The target was parvalbumin: MAITDILAASDIDSAISQFSAPDSLNLKKFFEASGLSRKSADEVAKVFEIMDQDNNGFIEKEEIKKFLQFFSSRARTLTEAEIQIFIAAGDKDSDGKIGITEFQRMVSA

The starting antibody Fv, with VH and VL each numbered sequentially, was: VH: QVQLVQSGAEVKKPGASVKVSCKASGYLFEFYAMHWVRQAPGQGLEWMGWIKASAGKTNYAQKVQGRVTMTADTSTSTAYMDLRSLRSDDTAVYYCARLGPAPSDYVWGQGTTVTVSS VL: DIVMTQTPLSLSVTPGQPASISCKSSQSLDPEKNRFSFYWYLQKPGQPPQLLIYEFSKRFSGVPDRFSGSGSGTDFTLKISRVEAEDVGIYYCMQSTNGLATFGQGTKVEIK

Predicted structure:
């Protein structure tokens, strides 16, 4: 399934537009606006699997940098400050990676 | 409904190659890893590797590294496993599979029997 | 590579009696770090493998509650509280971490 099979395209567009400015990303508000916070654990896992380009069970700095681009290919990359906030929100082990369980917790927080 | 439908049985001689196909339907094929797993007669399951077409990435089990190439055709939603320099111990049923992590993603193809004999 | 070691390799069970299958991993698997790293499969005669247990202990859709998975770290157990004729086949544990997957050797379950 595409991300648009999981999330409504209009919700994606709204969420991307709301956070189009550099350093504007708020993860909780993005998950709410995109509709991801209302999806089942299974559906959130499917979104994570799309982002996990190496299929190793983690998303890392390069995937995190492209976070918005997984939802809309024309979206901006995250700034370094936004990447660090993302990692801090999800990376309990301070290893620079976010596992699927951590991502699911971030979405539902 | 997610389905994986594989190509038919093959009989090959040692030294030849075989290319098994796996046509996927019911999901966005290119965004999820397609795994290949084989099973020799009377033996256990042996993971061979995966391909993730959207990432342009593959990962192969060490035992088959150098002899296997996994490819995908996103226009037909078909994965391929090409095994070269066949030996008699490559005789097996070859499966394509989705192995998670989402619960709805656990699907196996019907299997393709490859027999390597002189 | 992570090695998955199953015991026993073969099990003959009187119908209605319990069965227990052990799987030991060569490296620790922690559900708190990656709950999608450990699975149990059943391969019935002449069929592809089918999922029984995912996320260490969750039953897949349609799997009877007589099947239960437990364990953490390196030691994992599949229990069948009352073996039935349809439970005949080969049971495999599987790990999936770091972009790799590894199956145990399989445990053949038969009715005697």
């Amino acid at each position: 399934m595409a991300i648009t099979d999981i999330l409504a395209a209009s919700d994606i567009d709204s969420a991307i537009s709301q956070f189009s400015a550099p350093d504007s990303l708020n993860l909780k508000k993005f998950f709410e606006a995109s509709g991801l916070s209302r999806k089942s654990a299974d559906e959130v896992a499917k979104v994570f699997e799309i982002m996990d380009q190496d299929n190793n069970g983690f998303i890392e700095k390069e995937e995190i940098k492209k976070f918005l681009q997984f939802f809309s290919s024309r979206a901006r990359t995250l700034t370094e400050a936004e990447i660090q906030i993302f990692i801090a929100a999800g990376d309990k082990d301070s290893d620079g990676k976010i596992g699927i369980t951590e991502f699911q917790r971030m979405v539902s927080a | 409904q997610v389905q994986l439908v594989q190509s038919g049985a093959e009989v090959k001689k040692p030294g030849a190659s075989v290319k098994v196909s796996c046509k996927a339907s019911g999901y966005l094929f290119e965004f999820y890893a397609m795994h290949w797993v084989r099973q020799a007669p009377g033996q256990g399951l042996e993971w061979m590797g995966w391909i993730k077409a959207s990432a342009g990435k593959t990962n192969y089990a060490q035992k088959v590294q150098g002899r296997v190439t996994m490819t995908a055709d996103t226009s037909t939603s078909t994965a391929y496993m090409d095994l070269r320099s066949l030996r008699s111990d490559d005789t097996a049923v070859y499966y394509c599979a989705r192995l998670g992590p989402a619960p709805s993603d656990y699907v196996w193809g019907q299997g393709t029997t490859v027999t390597v004999s002189s | 590579d992570i090695v998955m070691t199953q015991t026993p390799l073969s099990l003959s069970v009187t119908p209605g009696q319990p069965a227990s299958i052990s799987c030991k991993s060569s490296q620790s698997l922690d559900p708190e770090k990656n709950r999608f790293s450990f699975y149990w499969y059943l391969q019935k005669p002449g069929q592809p493998p089918q999922l029984l247990i995912y996320e260490f202990s969750k039953r897949f859709s349609g799997v009877p509650d007589r099947f239960s998975g437990s364990g953490s770290g390196t030691d994992f157990t599949l229990k069948i509280s009352r073996v039935e004729a349809e439970d005949v086949g080969i049971y495999y544990c599987m790990q999936s971490t770091n972009g790799l997957a590894t199956f145990g050797q399989g445990t053949k379950v038969e009715i005697k």

All structures and binding effects described here were predicted, and none was measured.

## Mutant 1: VH W50T and K57Y

Predicted binding by the VH W50T/K57Y mutant trailed far behind that of its parent, the starting design. In the parent's CDR-H2, W50 lay against target D54 and N55, while K57 formed a salt bridge with D54. The mutant could not be placed reliably on the target. Losing either the broad ring or the positive charge could have been responsible, and the starting design remained the parent.

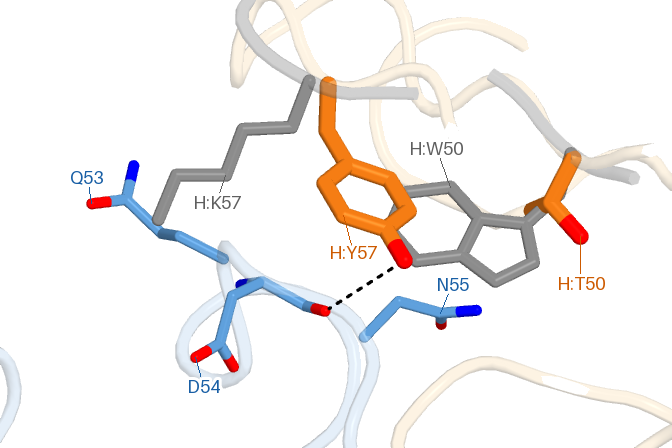
VH W50T and K57Y are shown near target Q53, D54 and N55, with old side chains gray, new ones orange and target residues blue. Only one of the repeated predictions is pictured each time, with dashes for its possible hydrogen bonds; the discussion ignores those that don't recur across predictions.

## Mutant 2: VH A33S and A55S

With VH A33S and A55S in place, predicted binding fell sharply. A33 in CDR-H1 had grazed target E49 and N55, and A55 in CDR-H2 had rested against target Q53. Each serine added only a hydroxyl, which can be costly to bury without a partner, but no dependable structure emerged to explain the loss. Neither replacement was kept.

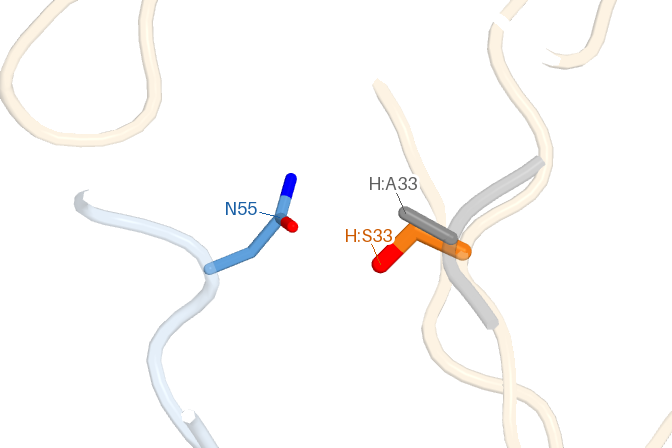
VH A33S is overlaid on the parent's pose beside target N55.

## Mutant 3: VH W50R

VH W50R rendered the modelled antibody far less sticky toward parvalbumin and was discarded. The binding geometry became uncertain, but this single replacement showed that position 50 mattered by itself. Although arginine might seem a natural partner for target D54, the D54–N55 stretch apparently preferred tryptophan's flat face.

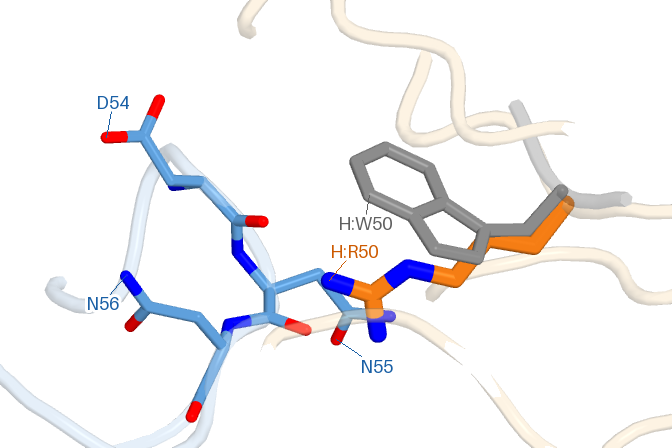
VH W50R is overlaid on the parent's pose near target D54, N55 and N56.

## Mutant 4: VH F31K

The replacement evaluated next was VH F31K, and the mutant was predicted to bind about as tightly as the parent. Lysine took over this CDR-H1 position's contact with target I50, suggesting that an aromatic ring was unnecessary. Elsewhere, VL K33 gained a salt bridge to target D93, while VH S104 lost a hydrogen bond to target D42. The parent was retained.

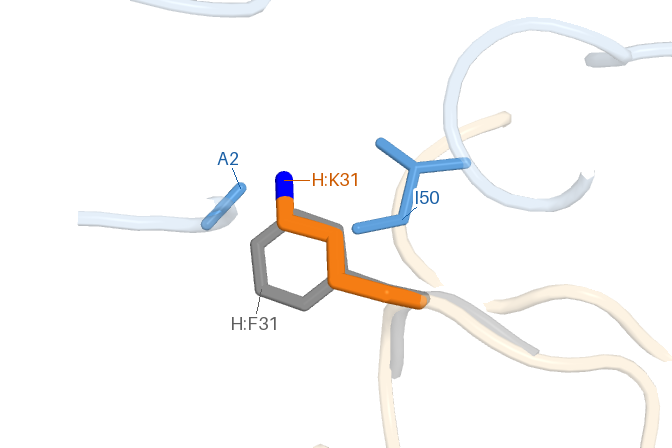
VH F31K is shown with target A2 and I50.

## Mutant 5: VH K52Q and R98N

When VH K52Q and R98N were present, the antibody's computed hold loosened greatly. K52 in CDR-H2 had donated hydrogen bonds to the target backbone at E49 and D52, and R98 in CDR-H3 had formed a salt bridge with E49. No clear binding mode remained, plausibly because two positive charges had been removed opposite an acidic surface. Both replacements were dropped.

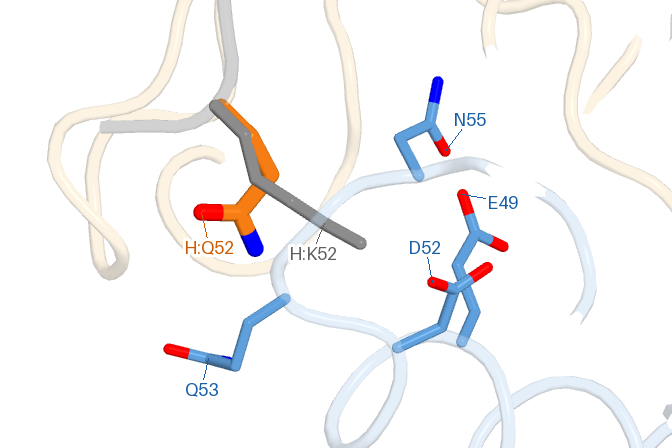
VH K52Q is superimposed on the parent's pose near target E49, D52, Q53 and N55.

## Mutant 6: VH K57Y and P101K

For the VH K57Y/P101K mutant, predicted binding deteriorated severely, and no trustworthy complex was obtained. Tyrosine could not reproduce K57's salt bridge to target D54. In CDR-H3, a long, charged lysine replaced the compact proline that had nestled against target E49 and I100. Either change could have hurt, and the parent stayed.

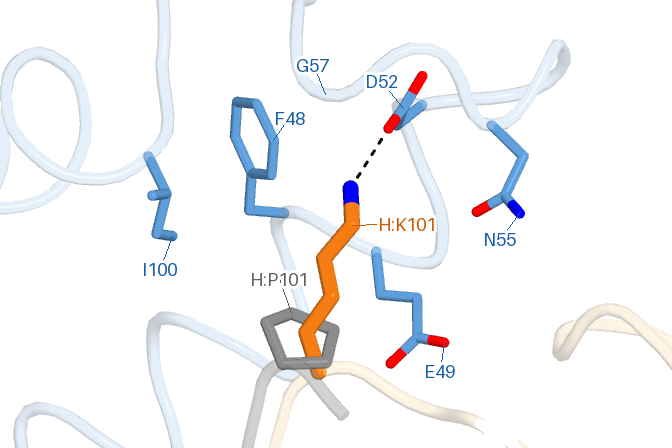
VH P101K is shown among target F48, E49, D52, N55, G57 and I100.

## Mutant 7: VH L28D

Predicted binding by the VH L28D mutant surpassed that of the parent. The aspartate in CDR-H1 kept leucine's contact with target A2, although it sat near the like charge of target D5. VH F31 lost its contact with target I50, while VL K33 gained salt bridges to target D93 and D95. The local contacts did not explain the gain, though those distant charge pairs may have contributed. This mutant became the parent.

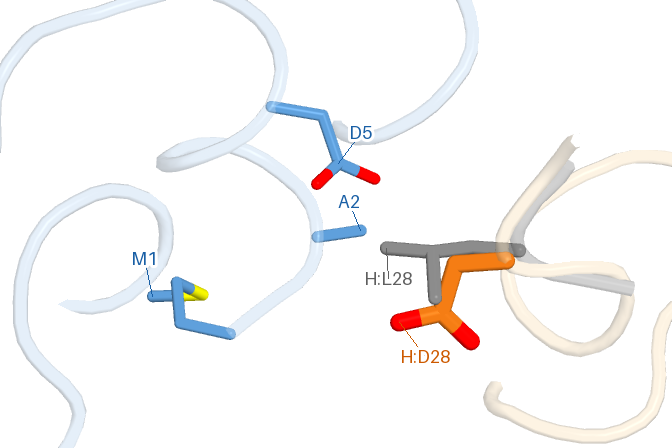
VH L28D is shown with target M1, A2 and D5.

## Mutant 8: VH K57F

With VH K57F in place, computed binding fell steeply, and the antibody's position on the target was unresolved. Lysine had both touched target D54 and paired with its charge. Phenylalanine offered bulk without charge, so the salt bridge was probably the important part. K57 was retained.

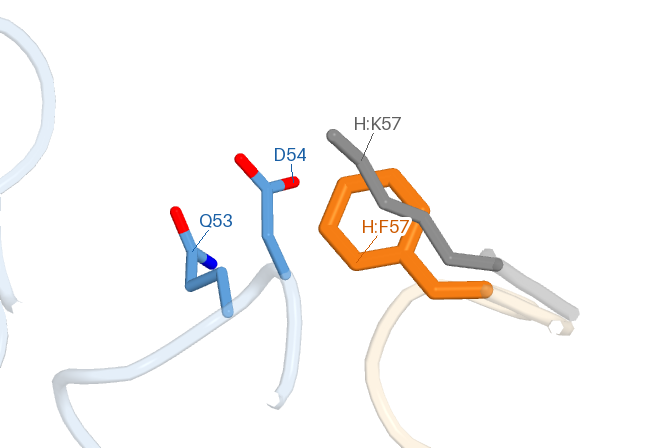
VH K57F is overlaid on the parent's pose beside target Q53 and D54.

## Mutant 9: VH K52R

VH K52R made the antibody much less sticky in the prediction, leaving no convincing bound arrangement. Lysine had hydrogen-bonded to the target backbone at E49 and D52 and leaned on Q53. Because arginine preserved the charge, the site seemed also to require the size and geometry of lysine's small ammonium tip. The replacement was rejected.

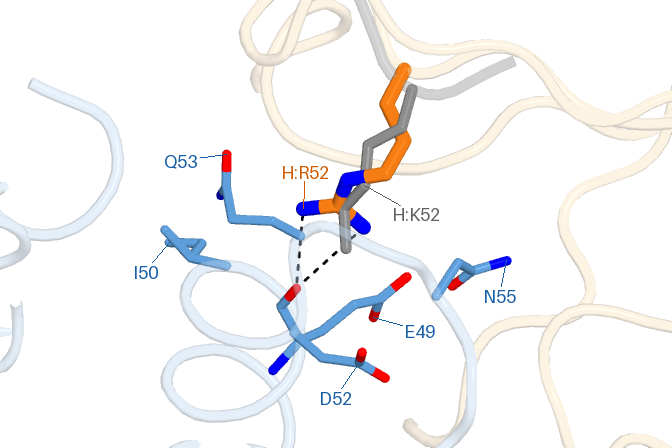
VH K52R is shown near target E49, I50, D52, Q53 and N55.

## Mutant 10: VH G100T and VL F36L

VH G100T and VL F36L were evaluated together, and the result was a far tighter predicted binder than the parent. In CDR-H3, glycine had only brushed target E49, whereas threonine hydrogen-bonded to it. In CDR-L1, leucine kept phenylalanine's contact with target I100 and also reached F48, perhaps fitting that hydrophobic patch better.

The surroundings shifted too. VL N34 met target F58, VL R35 gained a hydrogen bond to target T101, and VH D105 no longer sat near the like charge of target E49. VH P101 and P103 lost their packing against target I100 and D42, respectively. Neither replacement could be credited alone, and both were carried forward.

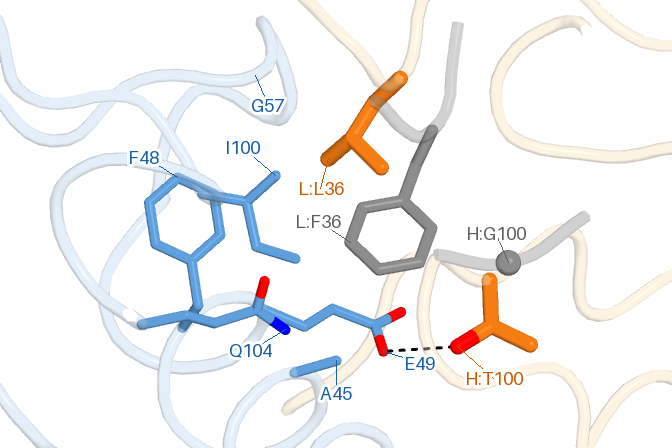
VH G100T and VL F36L are shown with target A45, F48, E49, G57, I100 and Q104.

## Mutant 11: VH K52R and T100N

Once VH K52R and T100N were present, the predicted grip loosened drastically. The replacements altered the lysine that bound the target backbone and the threonine that bound target E49, and the new contacts could not be assigned. K52R had already been damaging alone, so little could be concluded about T100N. Neither was adopted.

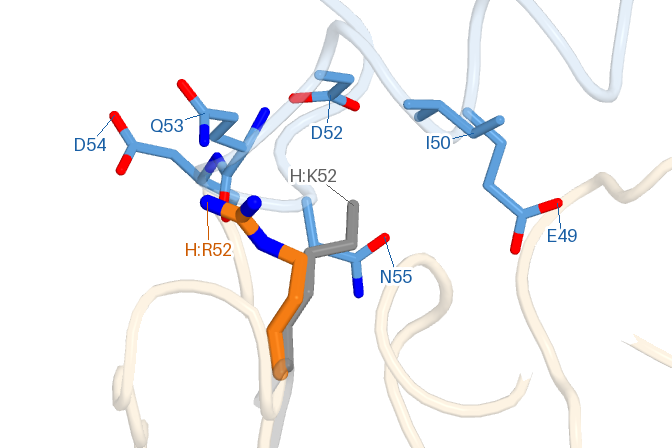
VH K52R is superimposed on the parent's pose near target E49, I50 and D52 through N55.

## Mutant 12: VH F31P and P103G

For the VH F31P/P103G mutant, modelled binding improved. F31 had been lying against target M1 and A2, whereas proline contacted A2 and I50. In CDR-H3, P103 had skimmed target D42, and glycine lightly touched D42, A45 and E49.

VH A102 gained a backbone hydrogen bond to target E49, while VH T100 lost its bond to that residue. VH P101 and K57 also stopped packing against target E49 and D54, respectively. Glycine may have let the loop settle differently, but the replacements were not tested separately. Both entered the parent.

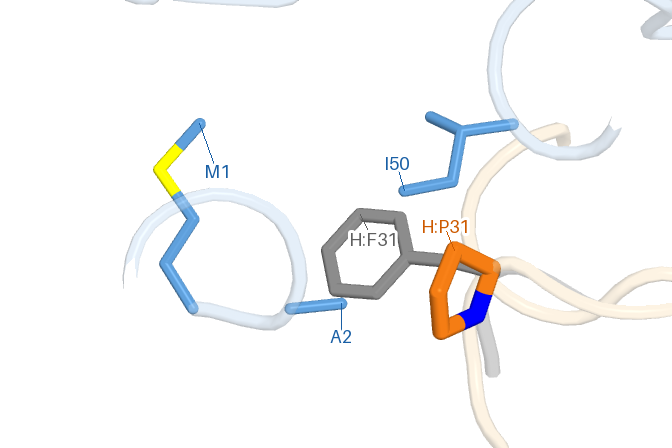
VH F31P is shown with target M1, A2 and I50.

## Mutant 13: VH M34L and D105M

Predicted binding by the VH M34L/D105M mutant resembled that of the parent. Position 34 in CDR-H1 made no consistent target contact with either side chain. In CDR-H3, D105's salt bridge to target K46 gave way to a glancing methionine contact. That bridge thus seemed dispensable, unless M34L offset its loss. The parent was unchanged.

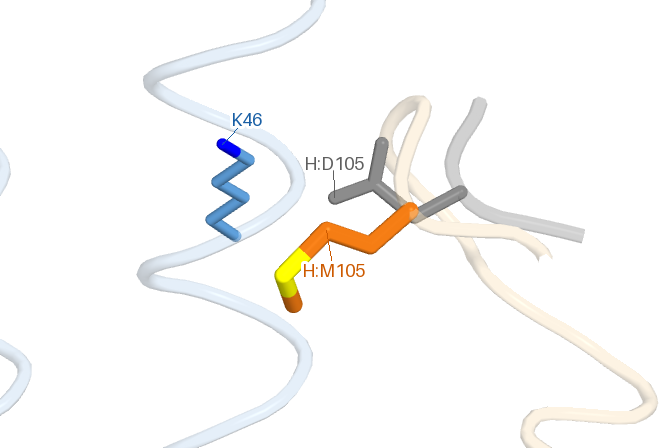
VH D105M is shown beside target K46.

## Mutant 14: VL R35H and G99T

With VL R35H and G99T in place, expected binding dropped markedly. In CDR-L1, arginine had contacted target I100 and hydrogen-bonded to T101 and Q104. Histidine still engaged all three, though its bond to T101 involved the backbone. In CDR-L3, glycine's faint contacts with target D54, N55 and N56 became firmer threonine packing against N56.

VL E32 gained a salt bridge to target R105, while VH D28 and VL N34 lost their packing against target A2 and F58, respectively. These exchanges did not readily explain so large a decline. Both replacements were set aside.

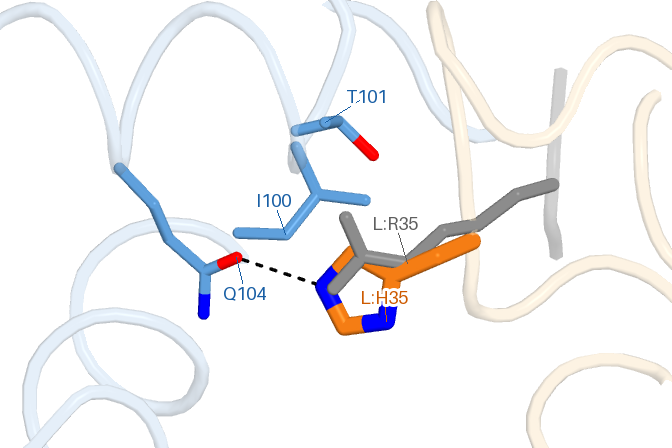
VL R35H is shown with target I100, T101 and Q104.

## Mutant 15: VH K57N and VL L36W

VH K57N and VL L36W left the modelled antibody far less sticky, with no well-defined placement. Asparagine removed the charge that paired with target D54, and tryptophan may have been too large where leucine had met target I100. The first change alone might have sufficed, given the result for VH K57F. Neither was kept.

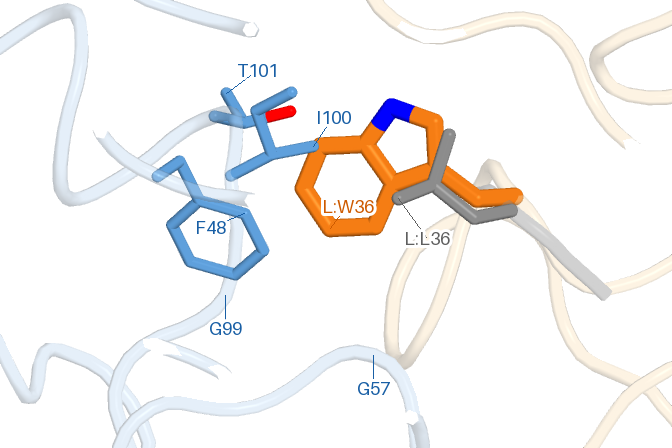
VL L36W is overlaid on the parent's pose near target F48, G57, G99, I100 and T101.

## Mutant 16: VH P101H and G103F

The pair evaluated here was VH P101H and G103F, which gave a looser predicted binder than the parent. Both original CDR-H3 residues had touched the target only lightly. Histidine pressed against target E49 and hydrogen-bonded to N55, while phenylalanine covered target A45, K46 and I100. The added contact did not help, possibly because the larger residues strained the loop, and the parent was retained.

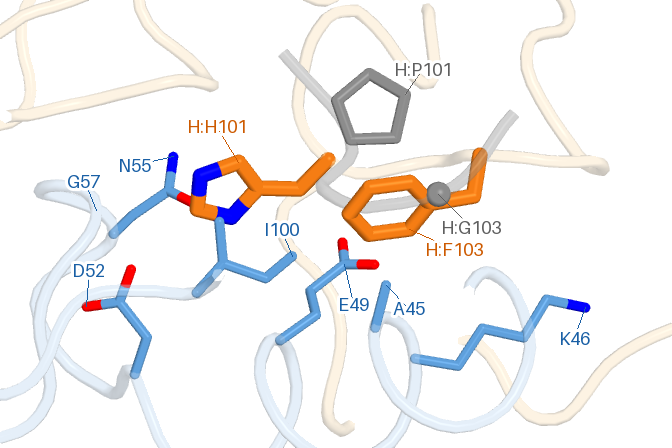
VH P101H and G103F are shown with target A45, K46, E49, D52, N55, G57 and I100.

## The resulting design

Mutant 12 was the best overall and was predicted to bind far better than the starting design. It carried VH L28D, F31P, G100T and P103G, together with VL F36L.

Its sequence was: VH: QVQLVQSGAEVKKPGASVKVSCKASGYDFEPYAMHWVRQAPGQGLEWMGWIKASAGKTNYAQKVQGRVTMTADTSTSTAYMDLRSLRSDDTAVYYCARLTPAGSDYVWGQGTTVTVSS VL: DIVMTQTPLSLSVTPGQPASISCKSSQSLDPEKNRLSFYWYLQKPGQPPQLLIYEFSKRFSGVPDRFSGSGSGTDFTLKISRVEAEDVGIYYCMQSTNGLATFGQGTKVEIK

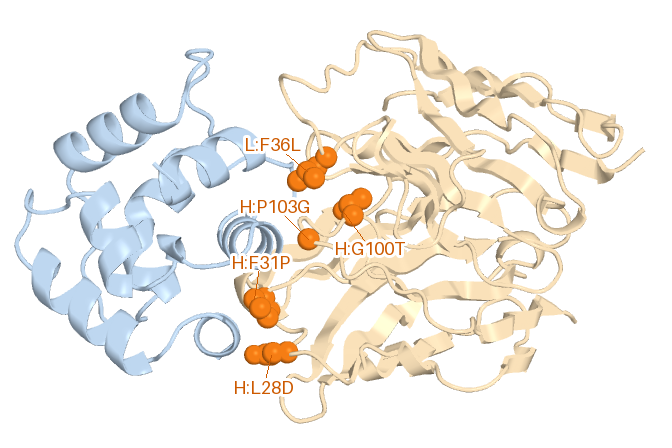
The whole final complex is shown with parvalbumin pale blue, the antibody pale orange and side chains that differ from the start as orange spheres.

## What parvalbumin asked of a binder

The predictions favored precisely placed positive charges facing the target's acidic stretch from E49 to D54. VH K52 bound the backbone, VH K57 paired with D54, and VH R98, never varied alone, paired with E49. Beside them, VH W50 supplied a broad ring against target D54 and N55.

Around that core, the favored design placed VL L36 against target I100 and VL R35 against T101 and Q104, with VH D28 and P31 near the target's N-terminus. It also had small residues at VH 100 through 103. Of these preferences, only VH D28 rested on an isolated replacement, and VH 31 and 105 appeared fairly tolerant.

The predictions argued against arginine at VH 50 or 52 and against removing the charge at VH 57. Paired replacements also cautioned against serines at VH 33 and 55, bulky rings at VH 101 and 103, and VL R35H with G99T.